The starting design is an 86-residue minibinder that lays four strands and a tail loop against a lipocalin-like domain-containing protein from Caldilineaceae. Every structure and binding outcome described here comes from computational prediction, not measurement.

Target sequence: MQIQPIVGAWHVAIKIEGNAKGFDAIYTFYADGNFLDVNSLREANPGVWSETEDTYIATFWGFGFDMQGQTNAKAKVRLAIKMEDADHFTANGRTDVYDLAGRLIEHEFSGPVTLEGVRAKVESPLLDATS

Starting binder: MTLAERQLLEAKADLRAWLRREFPNVADEIELELLKARHEGGRNYAFRVTIDVKNEDGEWIEMVFGVSVRIDEAGEFSALRYPLPQ

Predicted starting complex, target first:
């Protein structure tokens, strides 16, 4: 049984080309090839990942909503991920947004993205009492 | 004026007309800021829109939101409105 280095949870900082403000997420790569993004809007965006020759790739999906909270769009995020060391990755990719008829649209969150990930680690609550 | 600049002005005019249909009590002044453009399968724009709309109580309410505008190869306009993060 082989556990891939990317497996685990990660704190991720996301920058979208053309946007002044980035946002954060928590990514989980599961050993079975499933993927989960929970971003700063507290949405759960599921997907899949696989190992390629010298990188990892991930694809995951989320929904966009109108002002009344009704779904009116679907986003697809595709990432190419490079481990920098055991606890850091970088990634490049793009977000494409579609209306519910499947037509490509432009969106504030669409376009090229870059990511930096830092592995999340278990933290003991008792060790911080001496601060 | 370049073709891209003319196309943007046309998209803005179409968007203003659409906003006036969507918000019958919108003030005449409609502020549009282009955020992004991508021409694939048609002309695609993302705008930040600022409007003033008179509510049922007669109060003017400022609204700020995003609109995705698509003008397909046949020239058909469509728009999709979404909240913008602050």
């Amino acid at each position: 049984m082989q556990i891939q280095p990317i497996v685990g949870a990660w704190h991720v900082a996301i920058k979208i080309e053309g946007n002044a403000k980035g946002f954060d997420a928590i990514y989980t790569f599961y050993a079975d090839g499933n993927f989960l993004d929970v971003n700063s809007l507290r949405e759960a965006n599921p997907g899949v990942w696989s190992e390629t020759e010298d990188t990892y790739i991930a694809t995951f999906w989320g929904f966009g909503f109108d002002m009344q909270g009704q779904t009116n769009a679907k986003a697809k995020v595709r990432l190419a991920i490079k481990m920098e060391d055991a606890d850091h990755f970088t990634a490049n990719g793009r977000t494409d947004v579609y209306d519910l008829a499947g037509r490509l649209i432009e969106h504030e969150f669409s376009g090229p993205v870059t990511l930096e990930g830092v592995r999340a680690k278990v933290e003991s609550p008792l060790l911080d009492a001496t601060s | 004026m370049t073709l891209a600049e003319r196309q943007l002005l046309e998209a803005k005019a179409d968007l203003r007309a659409w906003l006036r249909r969507e918000f019958p009590n919108v003030a005449d002044e409609i502020e549009l800021e282009l955020l992004k453009a991508r021409h694939e399968g048609g002309r695609n724009y993302a705008f930040r829109v600022t409007i003033d709309v008179k509510n049922e109580d007669g109060e003017w309410i400022e609204m700020v939101f995003g609109v995705s505008v698509r003008i397909d190869e046949a020239g058909e306009f469509s728009a999709l409105r979404y909240p913008l993060p602050q």

Much of the interface follows the target loop from Arg103 to Ser110, whose backbone takes hydrogen bonds from binder Lys36, Ser68, Arg70 and Tyr82. Binder Leu80, Arg81 and Pro83 cover a second patch around target Met67 and Asn72. Each step edits the incumbent, the best design so far, and is compared with it.

## Step 1: position 46

The edit p.Ala46Pro gives a far poorer predicted binder. Ala46, on the binder's second strand, rests against target Glu106 and His107, whereas the proline variant has no reliable placement. Proline lacks a backbone NH and restricts the chain's geometry, so it may distort the strand.

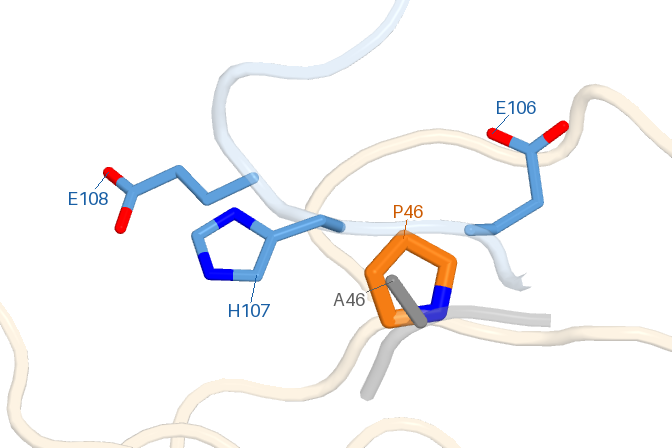
Close-up of p.Ala46Pro by target Glu106, His107 and Glu108, with the old side chain gray, the new one orange and target residues blue. In every panel, a dashed line is a polar contact in that particular model; a bond that most other predictions lack is treated as absent in the text.

## Step 2: positions 46 and 85

With p.Ala46Lys/p.Pro85His, the design is a much poorer predicted binder and cannot be positioned with confidence. A long lysine may not fit where alanine meets target Glu106 and His107. But the tail also changes where Pro85 touches target Phe109, so either edit could be responsible.

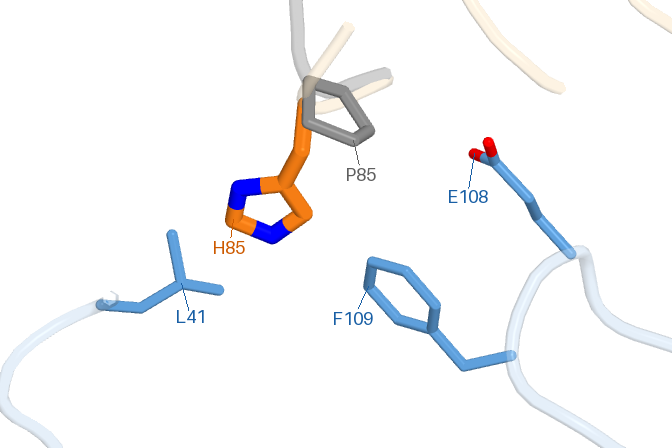
Here p.Pro85His is overlaid on the earlier pose, near target Leu41, Glu108 and Phe109.

## Step 3: positions 82 and 83

The pair p.Tyr82Phe/p.Pro83Val makes a far poorer predicted binder. Tyr82, on the fourth strand, lies against target His107 and Glu108 and hydrogen-bonds to the Glu108 backbone, while Pro83 touches target Asp66 and Met67. The variant's pose is uncertain. Losing the tyrosine hydroxyl or loosening the loop could each explain this.

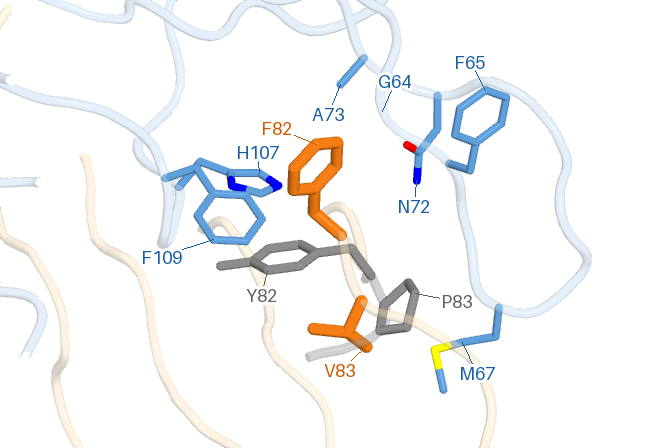
The edits p.Tyr82Phe/p.Pro83Val are overlaid on the earlier pose, near target Met67, His107 and Phe109.

## Step 4: position 38

A much poorer predicted binder results from p.Arg38Tyr. On the first strand, Arg38 forms a salt bridge with target Asp96 and touches Leu104, though it also sits near the like-charged Arg94. No dependable pose emerges with tyrosine, suggesting that the flexible, positive side chain is worth that repulsion.

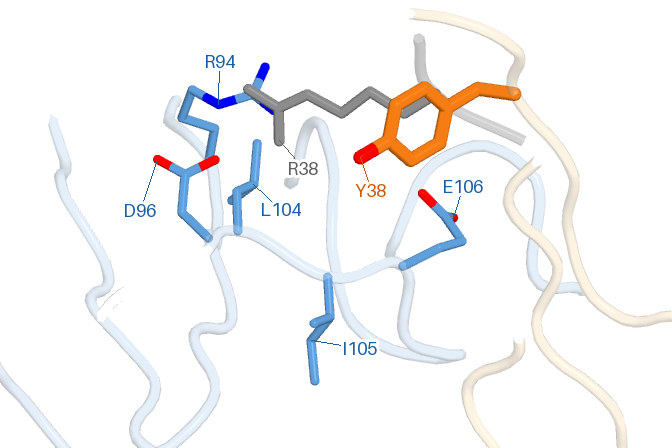
Close-up of p.Arg38Tyr with target Arg94, Asp96 and Leu104.

## Step 5: position 36

After p.Lys36Asp, the design is a far poorer predicted binder, with no trustworthy placement. Lys36, on the first strand, lies along target Glu106 and Glu108 and hydrogen-bonds to Asn19 and the backbone of Glu108 and Ser110. Aspartate cannot donate those bonds and probably clashes electrostatically with the glutamates.

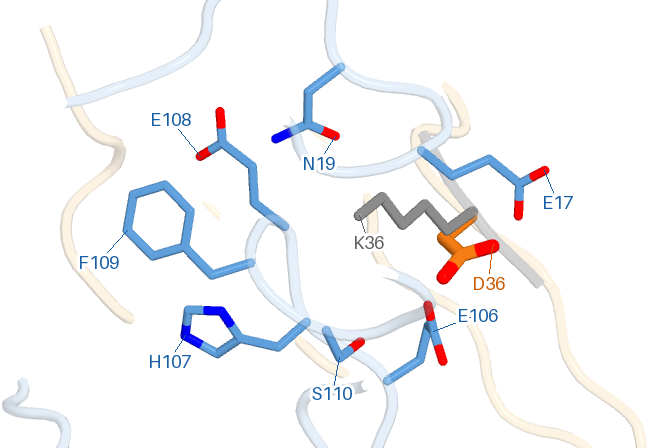
Here p.Lys36Asp is overlaid on the earlier pose, near target Asn19, Glu108 and Ser110.

## Step 6: positions 44 and 78

Combining p.Asn44Phe/p.Ser78Phe yields a much poorer predicted binder. Asn44, on the second strand, only grazes target Leu104, Ile105 and Glu106, and Ser78, on the fourth, just brushes Arg103. Such light contacts do not explain why the pose becomes uncertain, although two bulky rings might crowd the interface.

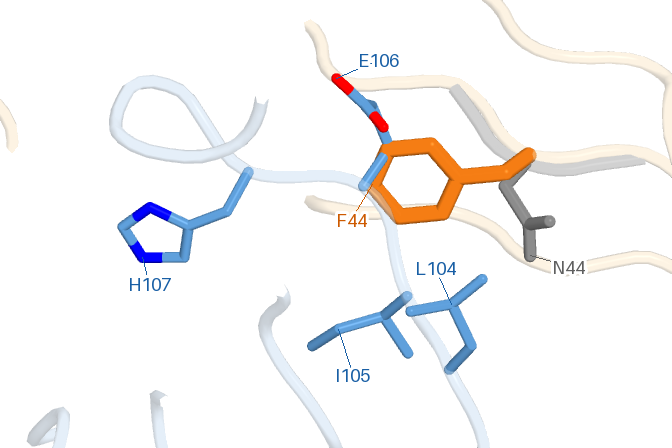
Here p.Asn44Phe is overlaid on the earlier pose, near target Leu104, Ile105 and Glu106.

## Step 7: positions 31 and 70

The pair p.Glu31Gln/p.Arg70Ile produces a better predicted binder and becomes the incumbent. Position 31 makes no consistent target contact before or after. On the third strand, Arg70 hydrogen-bonds to the target Leu104 backbone but sits against the like-charged Arg103. Ile70 gives up the bond, removes the repulsion and nestles against Arg103 and Ile105. That is a plausible source of the gain, though neither edit is tested alone.

Nearby contacts shift too. Binder Arg38 leaves target Arg94 and Asp96 for a salt bridge with Glu106 and a hydrogen bond to the Leu104 backbone. Binder Lys36 gains a bond to the target His107 backbone, and binder Glu40 loses touch with Leu104.

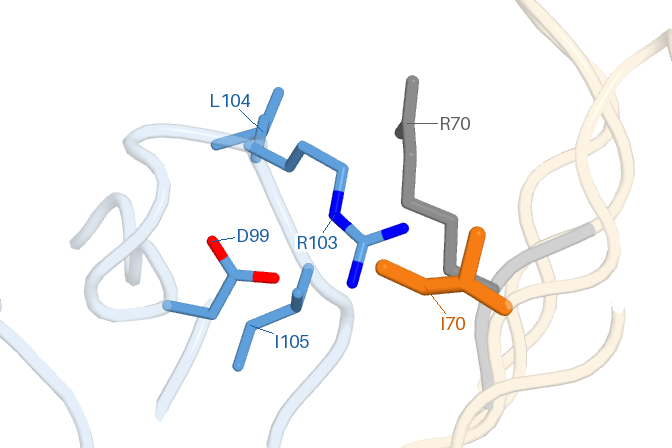
Close-up of p.Arg70Ile with target Arg103, Leu104 and Ile105.

## Step 8: position 35

With p.Leu35Ile, the design is a better predicted binder, and the edit carries forward. Both side chains lean on target Glu108 from the first strand, so the contacts do not explain the gain. Beta-branched isoleucine generally suits strands and might steady this one.

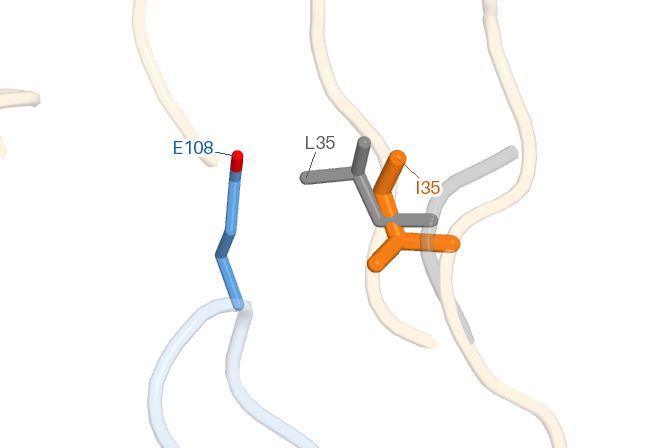
Close-up of p.Leu35Ile with target Glu108.

## Step 9: positions 78 and 80

The edits p.Ser78Glu/p.Leu80Gln give a poorer predicted binder. In the incumbent, Ser78 hydrogen-bonds to target Arg103, and Glu78 turns this into a salt bridge. Leu80 touches target Asn72 and Asp99, while Gln80 keeps Asn72, adds a bond to its backbone and loses Asp99. The new polar contacts may not repay the cost of shedding water and giving up leucine's nonpolar surface.

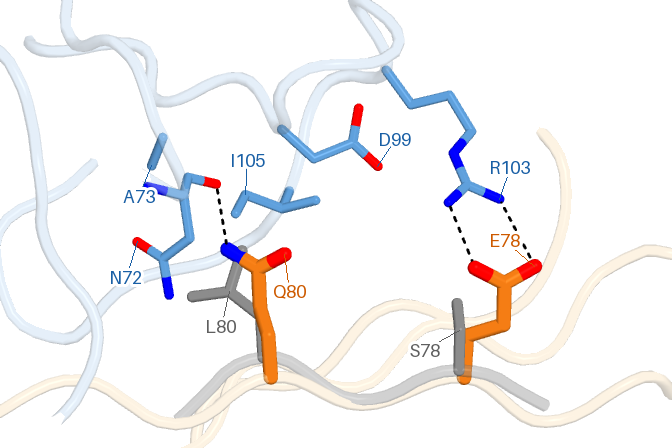
Close-up of p.Ser78Glu/p.Leu80Gln with target Asn72, Asp99 and Arg103.

## Step 10: positions 82 and 83

A far poorer predicted binder comes from p.Tyr82Asp/p.Pro83Tyr, and its placement is unresolved. Aspartate removes the ring lying on target His107 and brings negative charge near Glu108, while tyrosine replaces the compact proline beside target Asp66 and Met67. As in step 3, losing either original residue could be the cause.

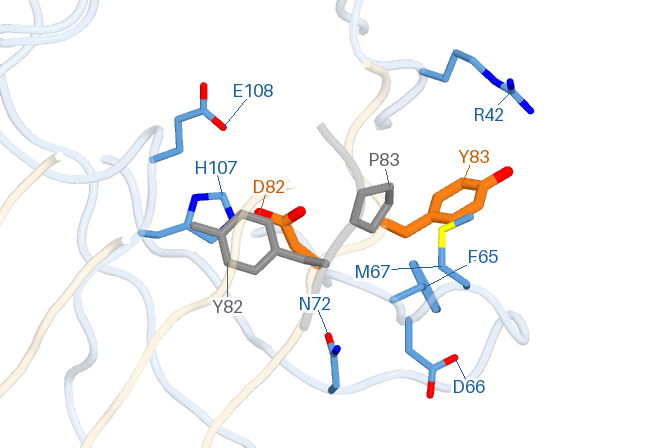
Close-up of p.Tyr82Asp/p.Pro83Tyr with target Asp66, Met67, His107 and Glu108.

## Step 11: positions 36 and 68

The design carrying p.Lys36Tyr/p.Ser68Leu is a much poorer predicted binder. Lys36 now hydrogen-bonds to the target backbone at His107, Glu108 and Ser110. Ser68, on the third strand, touches target Ile105 and bonds to the Glu106 backbone. Replacing both the amine and the small hydroxyl may release this loop, which would fit the variant's uncertain pose.

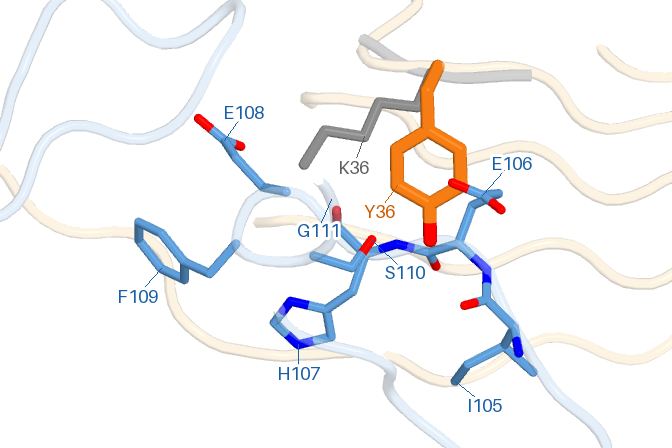
Here p.Lys36Tyr is overlaid on the earlier pose, near target His107, Glu108 and Ser110.

## Step 12: positions 36 and 80

Making p.Lys36Thr/p.Leu80Ala leaves a far poorer predicted binder with no credible pose. Threonine is uncharged and probably too short to reach the target backbone that Lys36 holds. Alanine also removes most of the side chain touching target Asn72 and Asp99, so the blame cannot be divided.

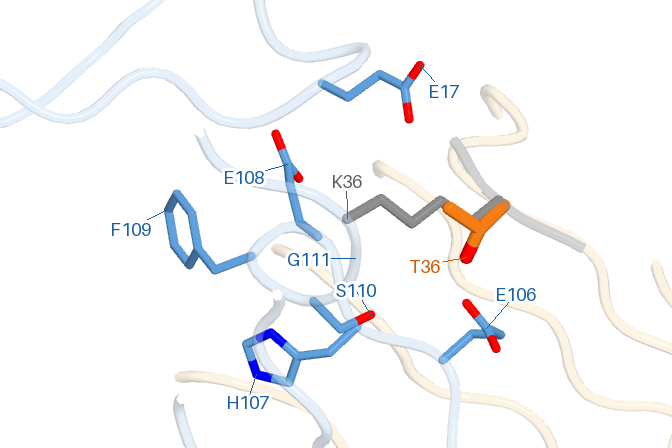
Here p.Lys36Thr is overlaid on the earlier pose, near target His107, Glu108 and Ser110.

## Step 13: position 38

On its own, p.Arg38Gln makes a much poorer predicted binder. Gln38 still touches target Glu106, but the salt bridge is gone, as are the contact with Leu104 and the bond to its backbone. Together with the tyrosine result, this suggests that the site needs arginine's reach and charge.

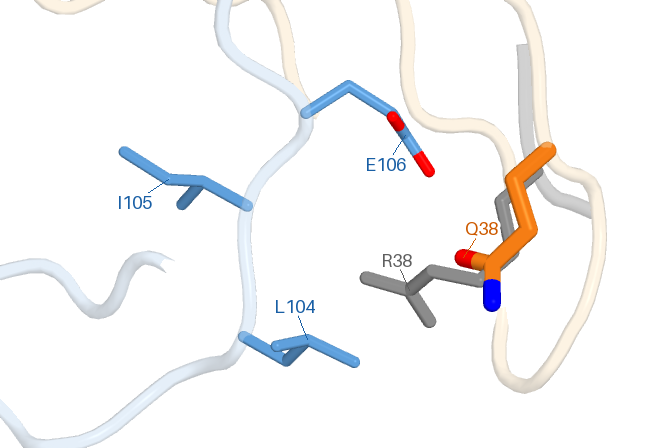
Close-up of p.Arg38Gln with target Leu104, Ile105 and Glu106.

## Step 14: positions 68 and 82

With p.Ser68Val/p.Tyr82Met, the result is a far poorer predicted binder that cannot be placed reliably. Ser68 and Tyr82 hydrogen-bond to the target backbone at Glu106 and Glu108, respectively. Neither new side chain has a hydroxyl, so nonpolar bulk seems an inadequate substitute at one or both sites.

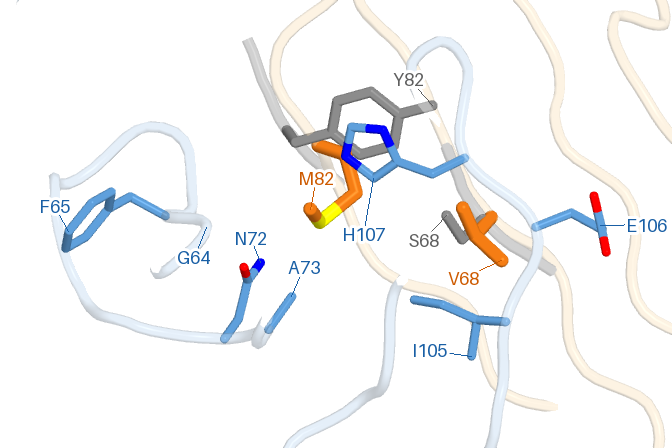
The edits p.Ser68Val/p.Tyr82Met are overlaid on the earlier pose, near target Ile105, Glu106 and His107.

## Step 15: positions 45 and 68

The combination p.Tyr45Arg/p.Ser68Tyr is a much poorer predicted binder, and its pose is in doubt. Tyr45, on the second strand, only skims target Glu106, though it may support the binder's fold. Tyr68 keeps a hydroxyl but carries it much farther out than serine. Like leucine and valine, it may be too large beside target Ile105, but none of these is tested alone.

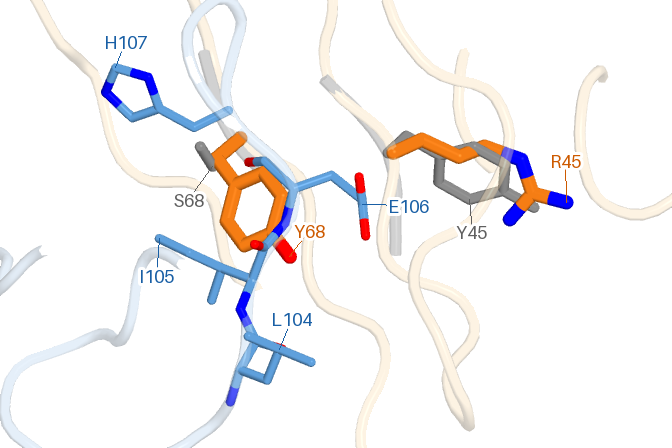
The edits p.Tyr45Arg/p.Ser68Tyr are overlaid on the earlier pose, near target Ile105, Glu106 and His107.

## Step 16: position 36

The single edit p.Lys36Met gives a far poorer predicted binder, again without a settled pose. Methionine approximates lysine's long, flexible chain but cannot donate hydrogen bonds to the target backbone at His107, Glu108 and Ser110. Every replacement tried here lacks the charged amine, which points to that group as the requirement.

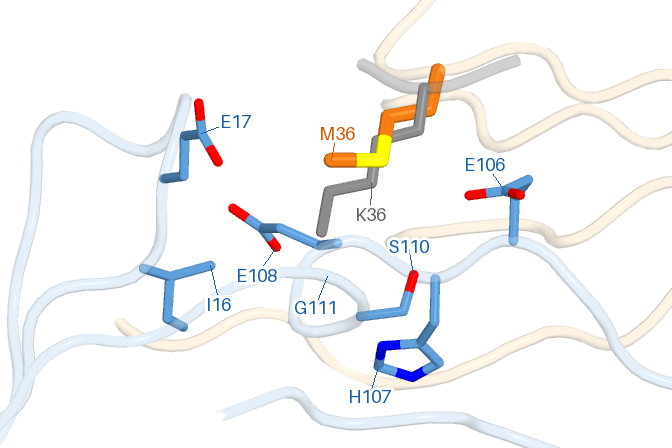
Close-up of p.Lys36Met with target His107, Glu108 and Ser110.

## Step 17: positions 35 and 85

A better predicted binder follows from p.Ile35Met/p.Pro85Phe, and it becomes the incumbent. Met35 rests on target Glu108 as isoleucine does. Phe85 keeps proline's contacts with target Leu41 and Phe109, and its backbone now hydrogen-bonds to Glu108, as does that of binder Gln86. Binder Lys36 regains target Asn19 but loses the His107 backbone, and binder Arg48 loses a salt bridge with Glu108.

An aromatic ring suits the nonpolar patch, and replacing proline frees a backbone NH. Both may help, though Met35 could also contribute.

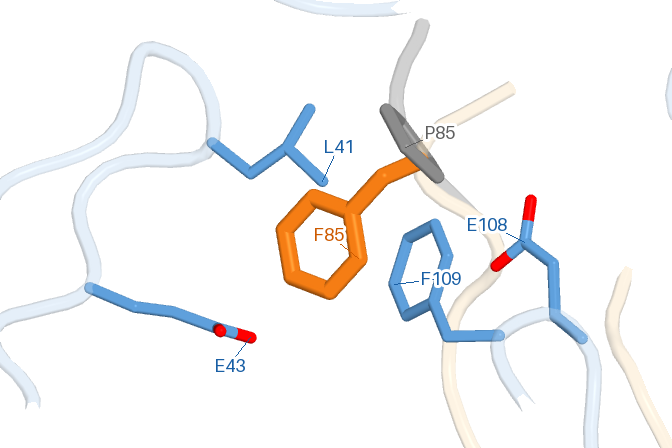
Close-up of p.Pro85Phe with target Leu41, Glu108 and Phe109.

## The resulting design

The best design overall carries p.Glu31Gln/p.Leu35Met/p.Arg70Ile/p.Pro85Phe. It is a far better predicted binder than the start, with a confidently modelled interface.

Final binder: MTLAERQLLEAKADLRAWLRREFPNVADEIQLELMKARHEGGRNYAFRVTIDVKNEDGEWIEMVFGVSVIIDEAGEFSALRYPLFQ

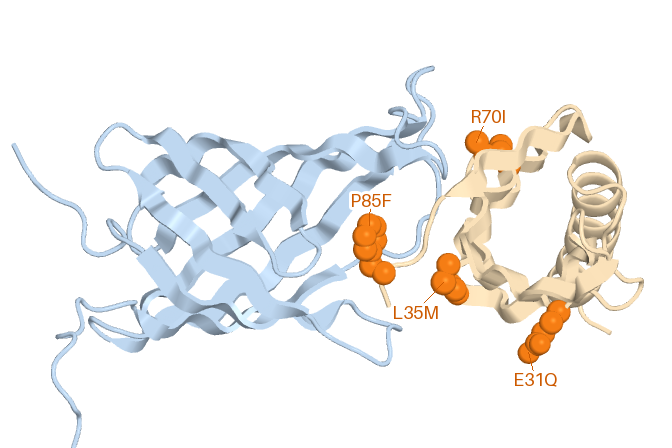
The whole final complex shows the target in pale blue, the binder in pale orange and side chains that differ from the start as orange spheres.

## What this target wants

The predictions favor a binder that hydrogen-bonds to the backbone of the target's Arg103 to Ser110 loop and offers positive charge near its glutamates. Single edits make the strongest case for binder Lys36 and Arg38, and against proline in place of Ala46. Paired edits suggest keeping a small hydroxyl at binder position 68, tyrosine at 82, proline at 83, and Ser78 with Leu80.

Nonpolar side chains appear to suit binder position 70 beside target Ile105, position 85 beside Leu41 and Phe109, and position 35 against Glu108. The predictions argue against neutral or acidic replacements for Lys36, neutral ones for Arg38, and probably against extra bulk at 46 or 68 and positive charge facing target Arg103.